Target, a cupin type-2 domain-containing protein: MKQAKRDVPVRVDTPDATARQRTGFGDASGYGELSGEYFTFAAGTDITPLLAGLEDDHCQCPHWGYVLTGDLGVSYTDGSRETARAGDLFYWPPGHTVRAREDSEIVMFSPQEEHSAVIEHIQAKLG

Starting design, a 64-residue minibinder: SMEEKEKKFLLQVLKLLTQVLLDQGVVKSEKQAEFIIDLFKKVLEKNSPEETFEKFVRYIKENQ

Backbone model:
Amino acid sequence: MKQAKRDVPVRVDTPDATARQRTGFGDASGYGELSGEYFTFAAGTDITPLLAGLEDDHCQCPHWGYVLTGDLGVSYTDGSRETARAGDLFYWPPGHTVRAREDSEIVMFSPQEEHSAVIEHIQAKLG
Amino acid sequence: SMEEKEKKFLLQVLKLLTQVLLDQGVVKSEKQAEFIIDLFKKVLEKNSPEETFEKFVRYIKENQ
């Protein structure tokens, strides 16, 4: 299935970040469905406060993706860190948070149910 | 089994990411995309999902 980015439903839309998520994007039999997602971050955006209240105050949903533009700092519960830059493929295991060093955009695929719950949590924090 | 489910999940992820890479011009043709997916189906038969994804990332970097 292929869908144009602008047709992917908007779930979060703030001056600092947007999150677009298409549920039902792929059938991953036995693990649940995939969502296809486009996220943007303005330079300096740190999502860590939005994850407060989740397990370990971090996102526990794994993401597989590609950085379309920008530079993202990724931090994990154990204190480890990594960087994802434009042109990088990435896997972010459970226990991550993200900070944009530059205006950034990513496309990624996530377990639908797990990430929808995180996005709902973020929506409540923003609300 | 749980391992079989995780492998099916990762294979779908690789198919979708390969399509993204094709759209971005990193993968050059639909024929190349099909070759990559067939290759990584075989890699996944012999490796964990995490190992398979690491090999996929390395393959893409080395074949640009």
């Amino acid at each position: 299935m292929k869908q144009a980015k602008r047709d992917v439903p908007v779930r979060v839309d703030t001056p600092d970040a947007t999150a677009r998520q298409r549920t039902g994007f792929g059938d991953a039999s036995g693990y649940g469905e995939l969502s296809g997602e486009y996220f943007t971050f303005a330079a300096g955006t740190d999502i860590t406060p939005l994850l407060a209240g989740l397990e370990d105050d971090h996102c526990q949903c794994p993401h597989w993706g590609y950085v379309l533009t920008g530079d993202l700092g990724v931090s994990y519960t154990d204190g480890s860190r990594e960087t994802a830059r434009a042109g990088d493929l990435f896997y972010w295991p459970p226990g991550h948070t993200v900070r944009a060093r530059e205006d950034s955009e990513i496309v990624m695929f996530s377990p639908q149910e797990e990430h929808s719950a995180v996005i709902e949590h973020i929506q409540a924090k923003l609300g | 089994s749980m391992e079989e489910k995780e492998k099916k999940f990762l294979l779908q992820v690789l198919k979708l990411l390969t399509q993204v890479l094709l759209d971005q011009g990193v993968v050059k043709s639909e024929k190349q995309a099909e070759f990559i997916i067939d290759l990584f189906k075989k890699v996944l038969e012999k490796n964990s999902p995490e190992e398979t994804f690491e090999k996929f990332v390395r393959y893409i970097k080395e074949n640009q």

The target site was a largely hydrophobic sheet surface that included Leu34, Trp64, Tyr66, Leu89 and Phe109, bordered by loop residues from Phe25 to Tyr31. The binder laid helix 1 across the sheet, while helix 3 covered the region around target Leu89. All structures and changes in binding described here were predicted, not measured.

Trial 1 introduced Leu16Ile and Leu17Ile, and the binder was predicted to grip the target far more loosely than the starting design, which remained the current lead. Binder Leu16 had rested on target Phe25 and Phe109, and Leu17 on target Trp64, Gly65, Leu89 and Phe109. The variant could not be placed reliably. Isoleucine branches next to the backbone, which may have spoiled the fit of the middle of helix 1.

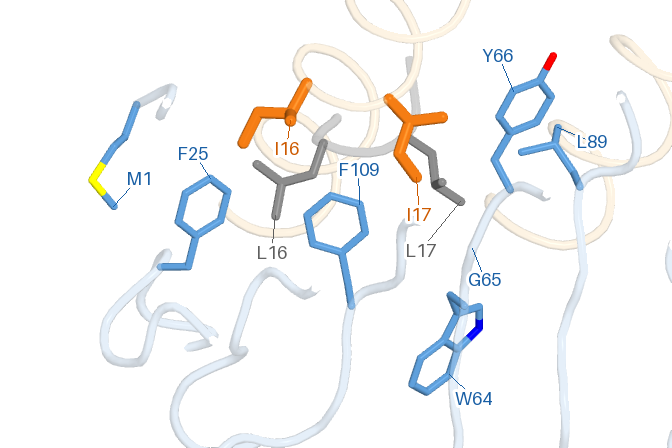
Leu16Ile and Leu17Ile near target Phe25, Trp64, Leu89 and Phe109, with old side chains gray, new ones orange and target residues blue. Only one of the repeated predictions is pictured each time, with dashes for its possible hydrogen bonds; the description keeps to bonds found in a majority of the models.

Trial 2 made two substitutions, Lys8Tyr and Leu16Gly. The predicted outcome was an improvement, and both were kept. Binder Lys8 had only grazed target Ser29, whereas Tyr8 hydrogen-bonded to target Asp27 and lay against Asp27, Ser29 and Tyr31. Gly16 gave up most of the leucine's packing. A ring tipped with a hydroxyl plausibly suited this partly polar loop, although neither substitution was tested alone.

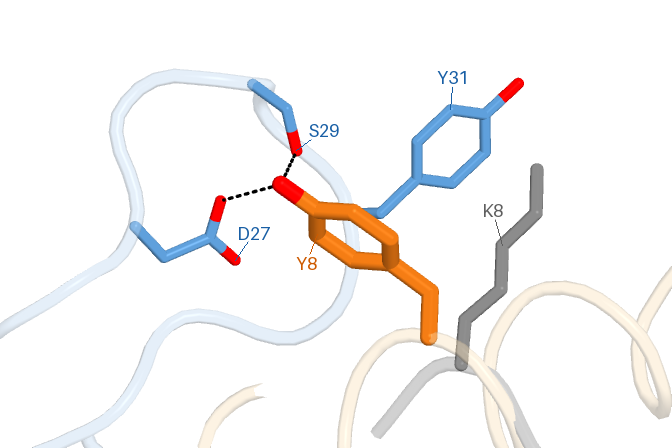
Lys8Tyr with target Asp27, Ser29 and Tyr31.

In trial 3 the binder was changed by Leu10Met and Ile60Val. Predicted binding was enhanced, and the variant became the current lead. Binder position 10 still touched target Trp64, and position 60, on helix 3, still touched target Leu89. Binder Tyr8 moved its hydrogen bond to the backbone of target Asp27 and reached Ala28 beside it. These small shifts did not clearly explain the gain.

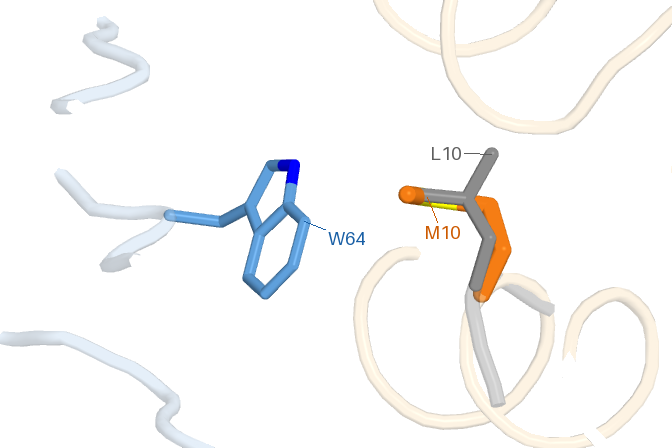
Leu10Met with target Trp64.

Trial 4 set Tyr8Arg with Gly16Pro against the current lead, and predicted binding was inferior. Arg8 lost the tyrosine's hold on target Asp27 and Ala28 and found no lasting partner. Pro16 reached target Phe25 and Phe109, but proline cannot donate a backbone hydrogen bond and may have strained helix 1.

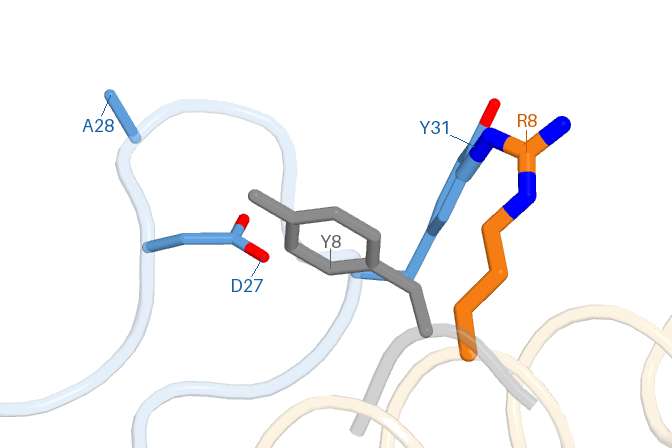
Tyr8Arg with target Asp27, Ala28 and Tyr31.

For trial 5, Gly16Val with Leu17Ile, the computed effect was strongly unfavorable. No dependable binding arrangement emerged, where binder Leu17 had previously sat among target Trp64, Leu89 and Phe109. Trial 1 had also contained Leu17Ile, suggesting that leucine's shape mattered, but both trials put a β-branched residue at position 16 as well.

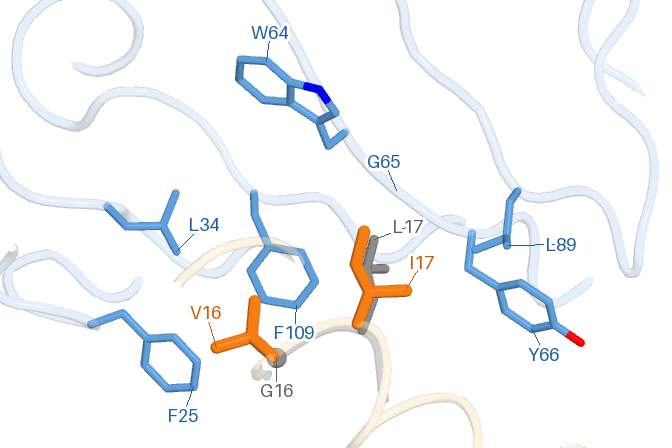
Gly16Val and Leu17Ile with target Phe25, Trp64, Leu89 and Phe109.

Once Phe9Leu and Gly16Leu were made in trial 6, the binder was expected to grip about as tightly as the current lead, which was retained. Leu9 kept target Leu34 and Trp64 but lost Pro111. Leu16 regained packing against target Phe25 and Phe109, while binder Tyr8 let go of target Asp27. The gains and losses may have cancelled.

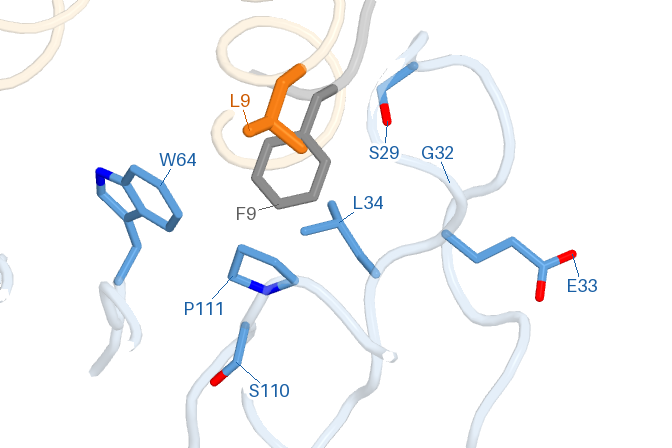
Phe9Leu with target Leu34, Trp64 and Pro111.

Trial 7 brought in Phe9Arg, Gln12Lys and Val20Ser. The predicted outcome was a steep decline. Lys12 formed a salt bridge with target Asp27, but Arg9 lost target Leu34 and Trp64. Binder Val20 had nestled against target Tyr66, Val107 and Phe109, and serine only brushed the latter two. An added charge pair apparently could not repay the lost hydrophobic packing.

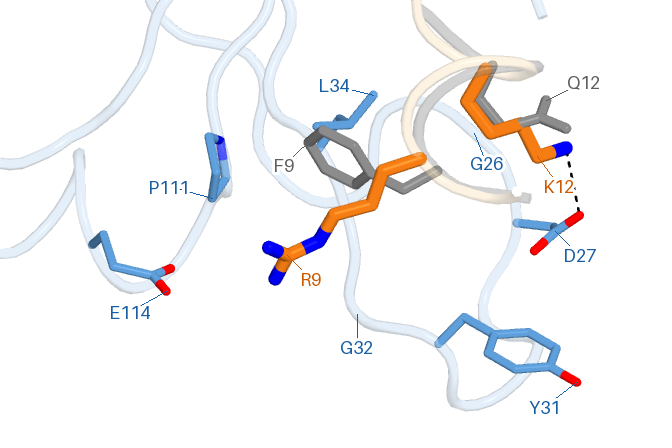
Phe9Arg and Gln12Lys with target Asp27, Leu34 and Pro111.

In trial 8 the binder was changed by Phe9Ala and Gln24Glu, and predicted binding was greatly impaired. Ala9 touched only target Gly32, leaving the patch formed by Leu34, Trp64 and Pro111. Glu24 stayed on target Leu68, placing a charge beside a nonpolar side chain. Either the vacated space or that charge could have been responsible.

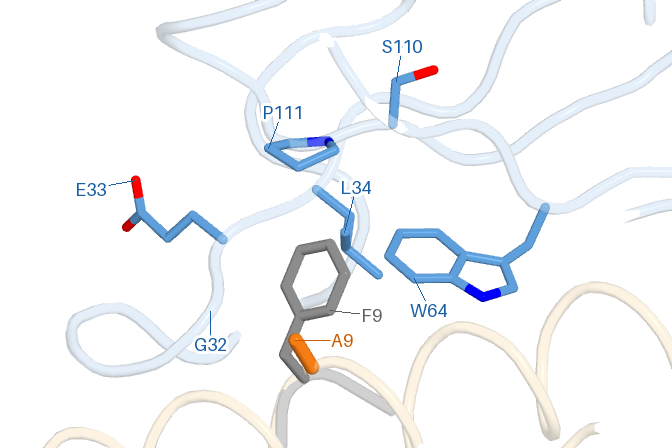
Phe9Ala with target Gly32, Leu34, Trp64 and Pro111.

Trial 9 compared Lys5Asn plus Gly16Met with the current lead, and modelled binding was inferior. Asn5 lay on target Tyr31 as the lysine had, and Met16 added packing against target Phe25 and Phe109. Binder Tyr8, however, lost its hydrogen bond, as in trial 6. Bulk at position 16 may have nudged the helix away from the target loop.

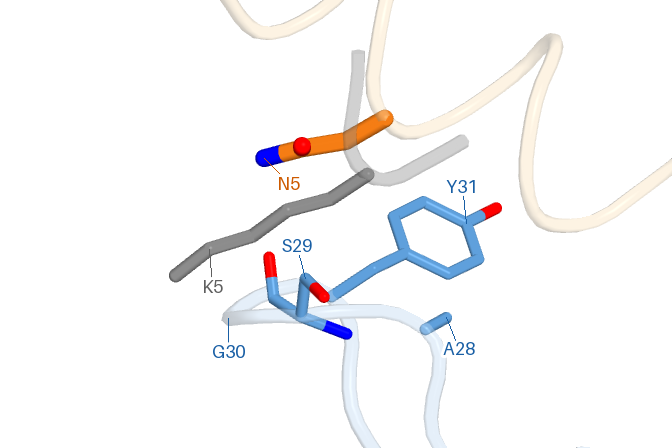
Lys5Asn with target Ala28, Ser29, Gly30 and Tyr31.

For trial 10, Met10Leu with Leu21Gln and Ile36Thr, the predicted effect was strongly unfavorable, and no trustworthy complex was obtained. Leucine at binder position 10 had been tolerated earlier, and Ile36, on helix 2, had made no consistent target contact. Suspicion therefore fell on the polar replacement for Leu21, which had covered target Tyr66 and Leu89, though Thr36 might have disturbed the binder's own fold.

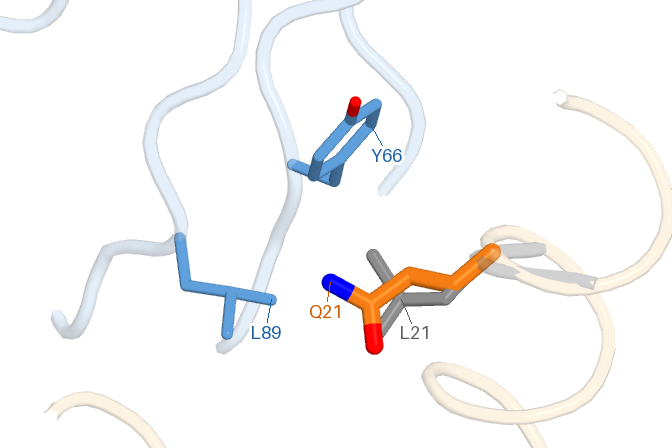
Leu21Gln with target Tyr66 and Leu89.

With Gln19Leu and Val20Ala in trial 11, the binder was predicted to hold the target far more loosely. Position 19 traded contact with target Lys2 for a glancing touch on Met1. Ala20 kept target Val107 but lost Tyr66 and Phe109, and binder Leu21 slipped off target Leu89. Alanine, like serine before it, was probably too small here.

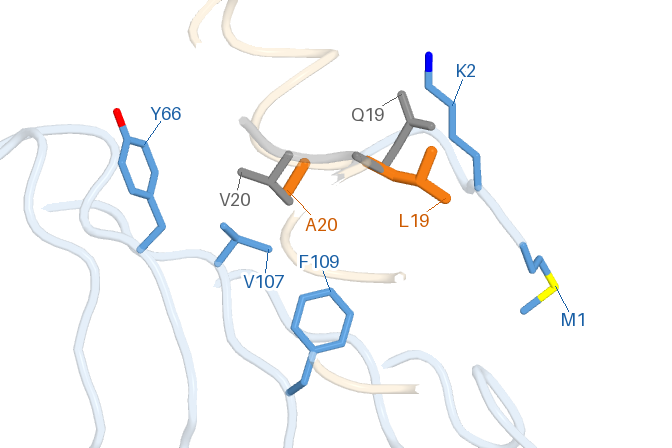
Gln19Leu and Val20Ala with target Lys2, Tyr66, Val107 and Phe109.

Trial 12 made the substitutions Phe9Gln, Gln19Ala and Phe53Trp. The predicted outcome was an improvement, and all three passed into the current lead. On helix 3, Trp53 kept target Trp64, Phe90 and Tyr91 and added Leu89. Gln9 retained only target Leu34, Ala19 left target Lys2, and binder Glu4 gained a hydrogen bond to target Tyr31. The larger ring may have covered the sheet better, but its contribution was not isolated.

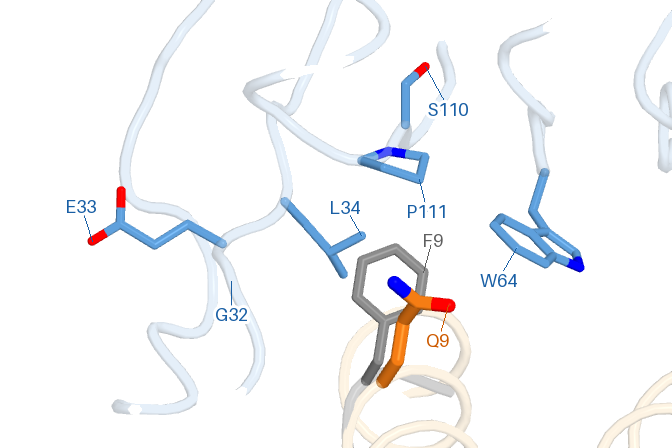
Phe9Gln with target Leu34, Trp64 and Pro111.

In trial 13 the binder was changed by Val20Thr and Leu21Ala, and predicted binding was severely impaired. The original pair had covered target Tyr66, Leu89 and Val107, whereas the variant's placement was uncertain. Threonine swaps a methyl for a hydroxyl and alanine removes most of the leucine, so both probably weakened this hydrophobic patch.

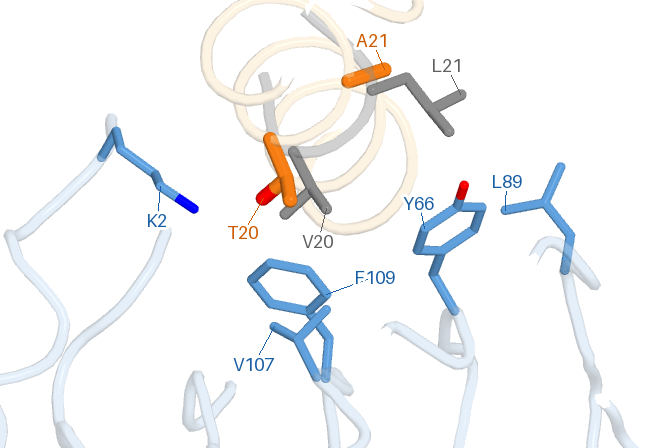
Val20Thr and Leu21Ala, laid onto the earlier design's pose, with target Tyr66, Leu89 and Val107.

Trial 14 set Tyr8Leu with Val26Trp against the current lead, and computed binding was far inferior. Leu8 leaned on target Tyr31 instead of bonding to Asp27, and binder Glu4 lost its bond to that tyrosine. In a binder loop, Trp26 hydrogen-bonded to target Tyr66, which valine had scarcely reached. That bond apparently could not offset the losses, or the added bulk carried its own cost.

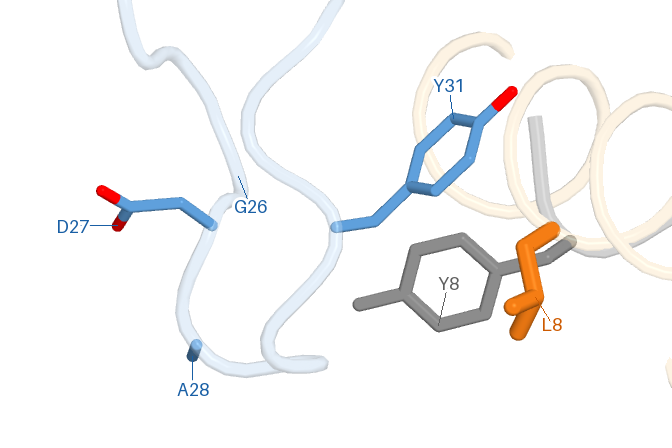
Tyr8Leu with target Asp27 and Tyr31.

For trial 15, Lys5Phe with Tyr8Asn and Val13Met, the predicted effect was strongly unfavorable. Phe5 added contact with target Gly32, and Met13 spread from target Trp64 to Leu34 and Phe109. Yet Asn8 hardly reached target Asp27, binder Leu17 lost target Trp64, and binder Val20 lost target Tyr66. The longer methionine may have displaced its neighbors along the helix.

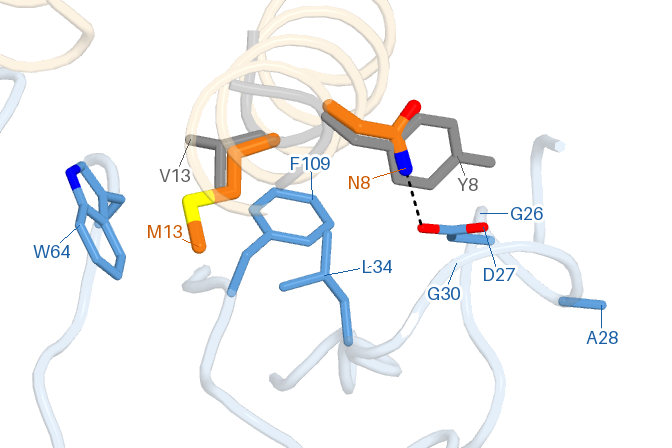
Tyr8Asn and Val13Met with target Asp27, Leu34, Trp64 and Phe109.

Once Glu4Asp and Gln9Leu were made in trial 16, the binder was expected to grip about as tightly as before, and neither was kept. The shorter Asp4 lost the hydrogen bond to target Tyr31, and Leu9 only skimmed target Leu34. Perhaps in compensation, binder Val13 reached that leucine and binder Asp23 formed a salt bridge with target Lys2.

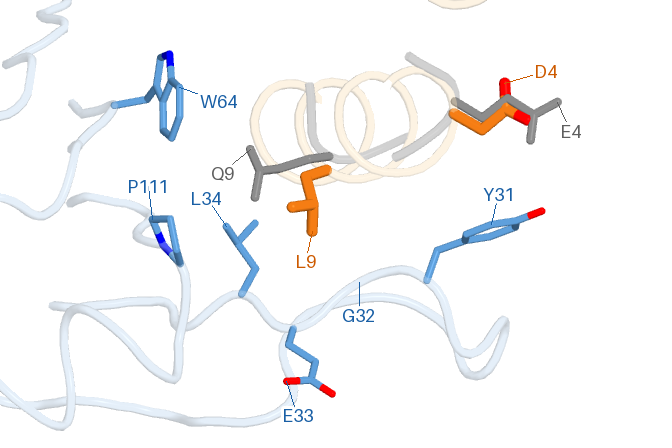
Glu4Asp and Gln9Leu with target Tyr31, Gly32 and Leu34.

Trial 17 introduced Tyr8Arg and Trp53Phe. The predicted outcome was a decline, so the current lead stood. Arg8 lay on target Tyr31 without the bond to Asp27, while binder Glu4 and Lys5 lost their contacts with that tyrosine. Phe53 no longer reached target Leu89. Losses at both the loop and the sheet may have contributed.

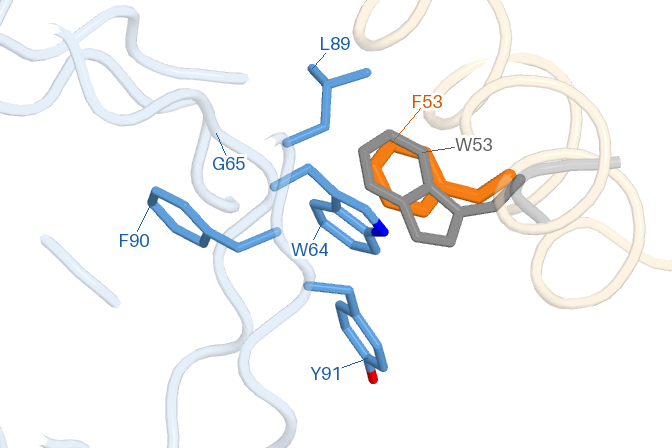
Trp53Phe with target Trp64, Leu89, Phe90 and Tyr91.

The best design overall came from trial 12. It carried Lys8Tyr, Phe9Gln, Leu10Met, Leu16Gly, Gln19Ala, Phe53Trp and Ile60Val, and was predicted to bind far better than the start, with a confidently modelled interface.

Final design: SMEEKEKYQMLQVLKGLTAVLLDQGVVKSEKQAEFIIDLFKKVLEKNSPEETWEKFVRYVKENQ

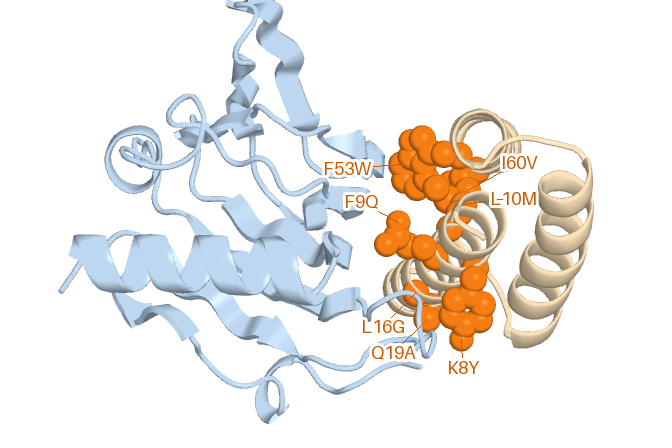
The final complex, with the target pale blue, the binder pale orange and side chains that differ from the start as orange spheres.

Against this target, the predictions favored a closely fitted hydrophobic face on binder helix 1: Met10 and Val13 on target Trp64, leucine at position 17 in the center of the site, and Val20 and Leu21 around target Tyr66. They also favored tyrosine at binder position 8, able to hydrogen-bond to the target's Asp27 backbone, and a large aromatic at position 53, with binder Phe56, Val57 and Val60 around target Leu89. Binder position 9 accepted phenylalanine, leucine or glutamine, and position 16 needed no side chain. Since substitutions always came in groups, these preferences remained inferences. The predictions argued against replacing Tyr8, putting β-branched residues at 16 and 17 together, making 20 or 21 smaller or more polar, and adding contacts at the expense of the central packing.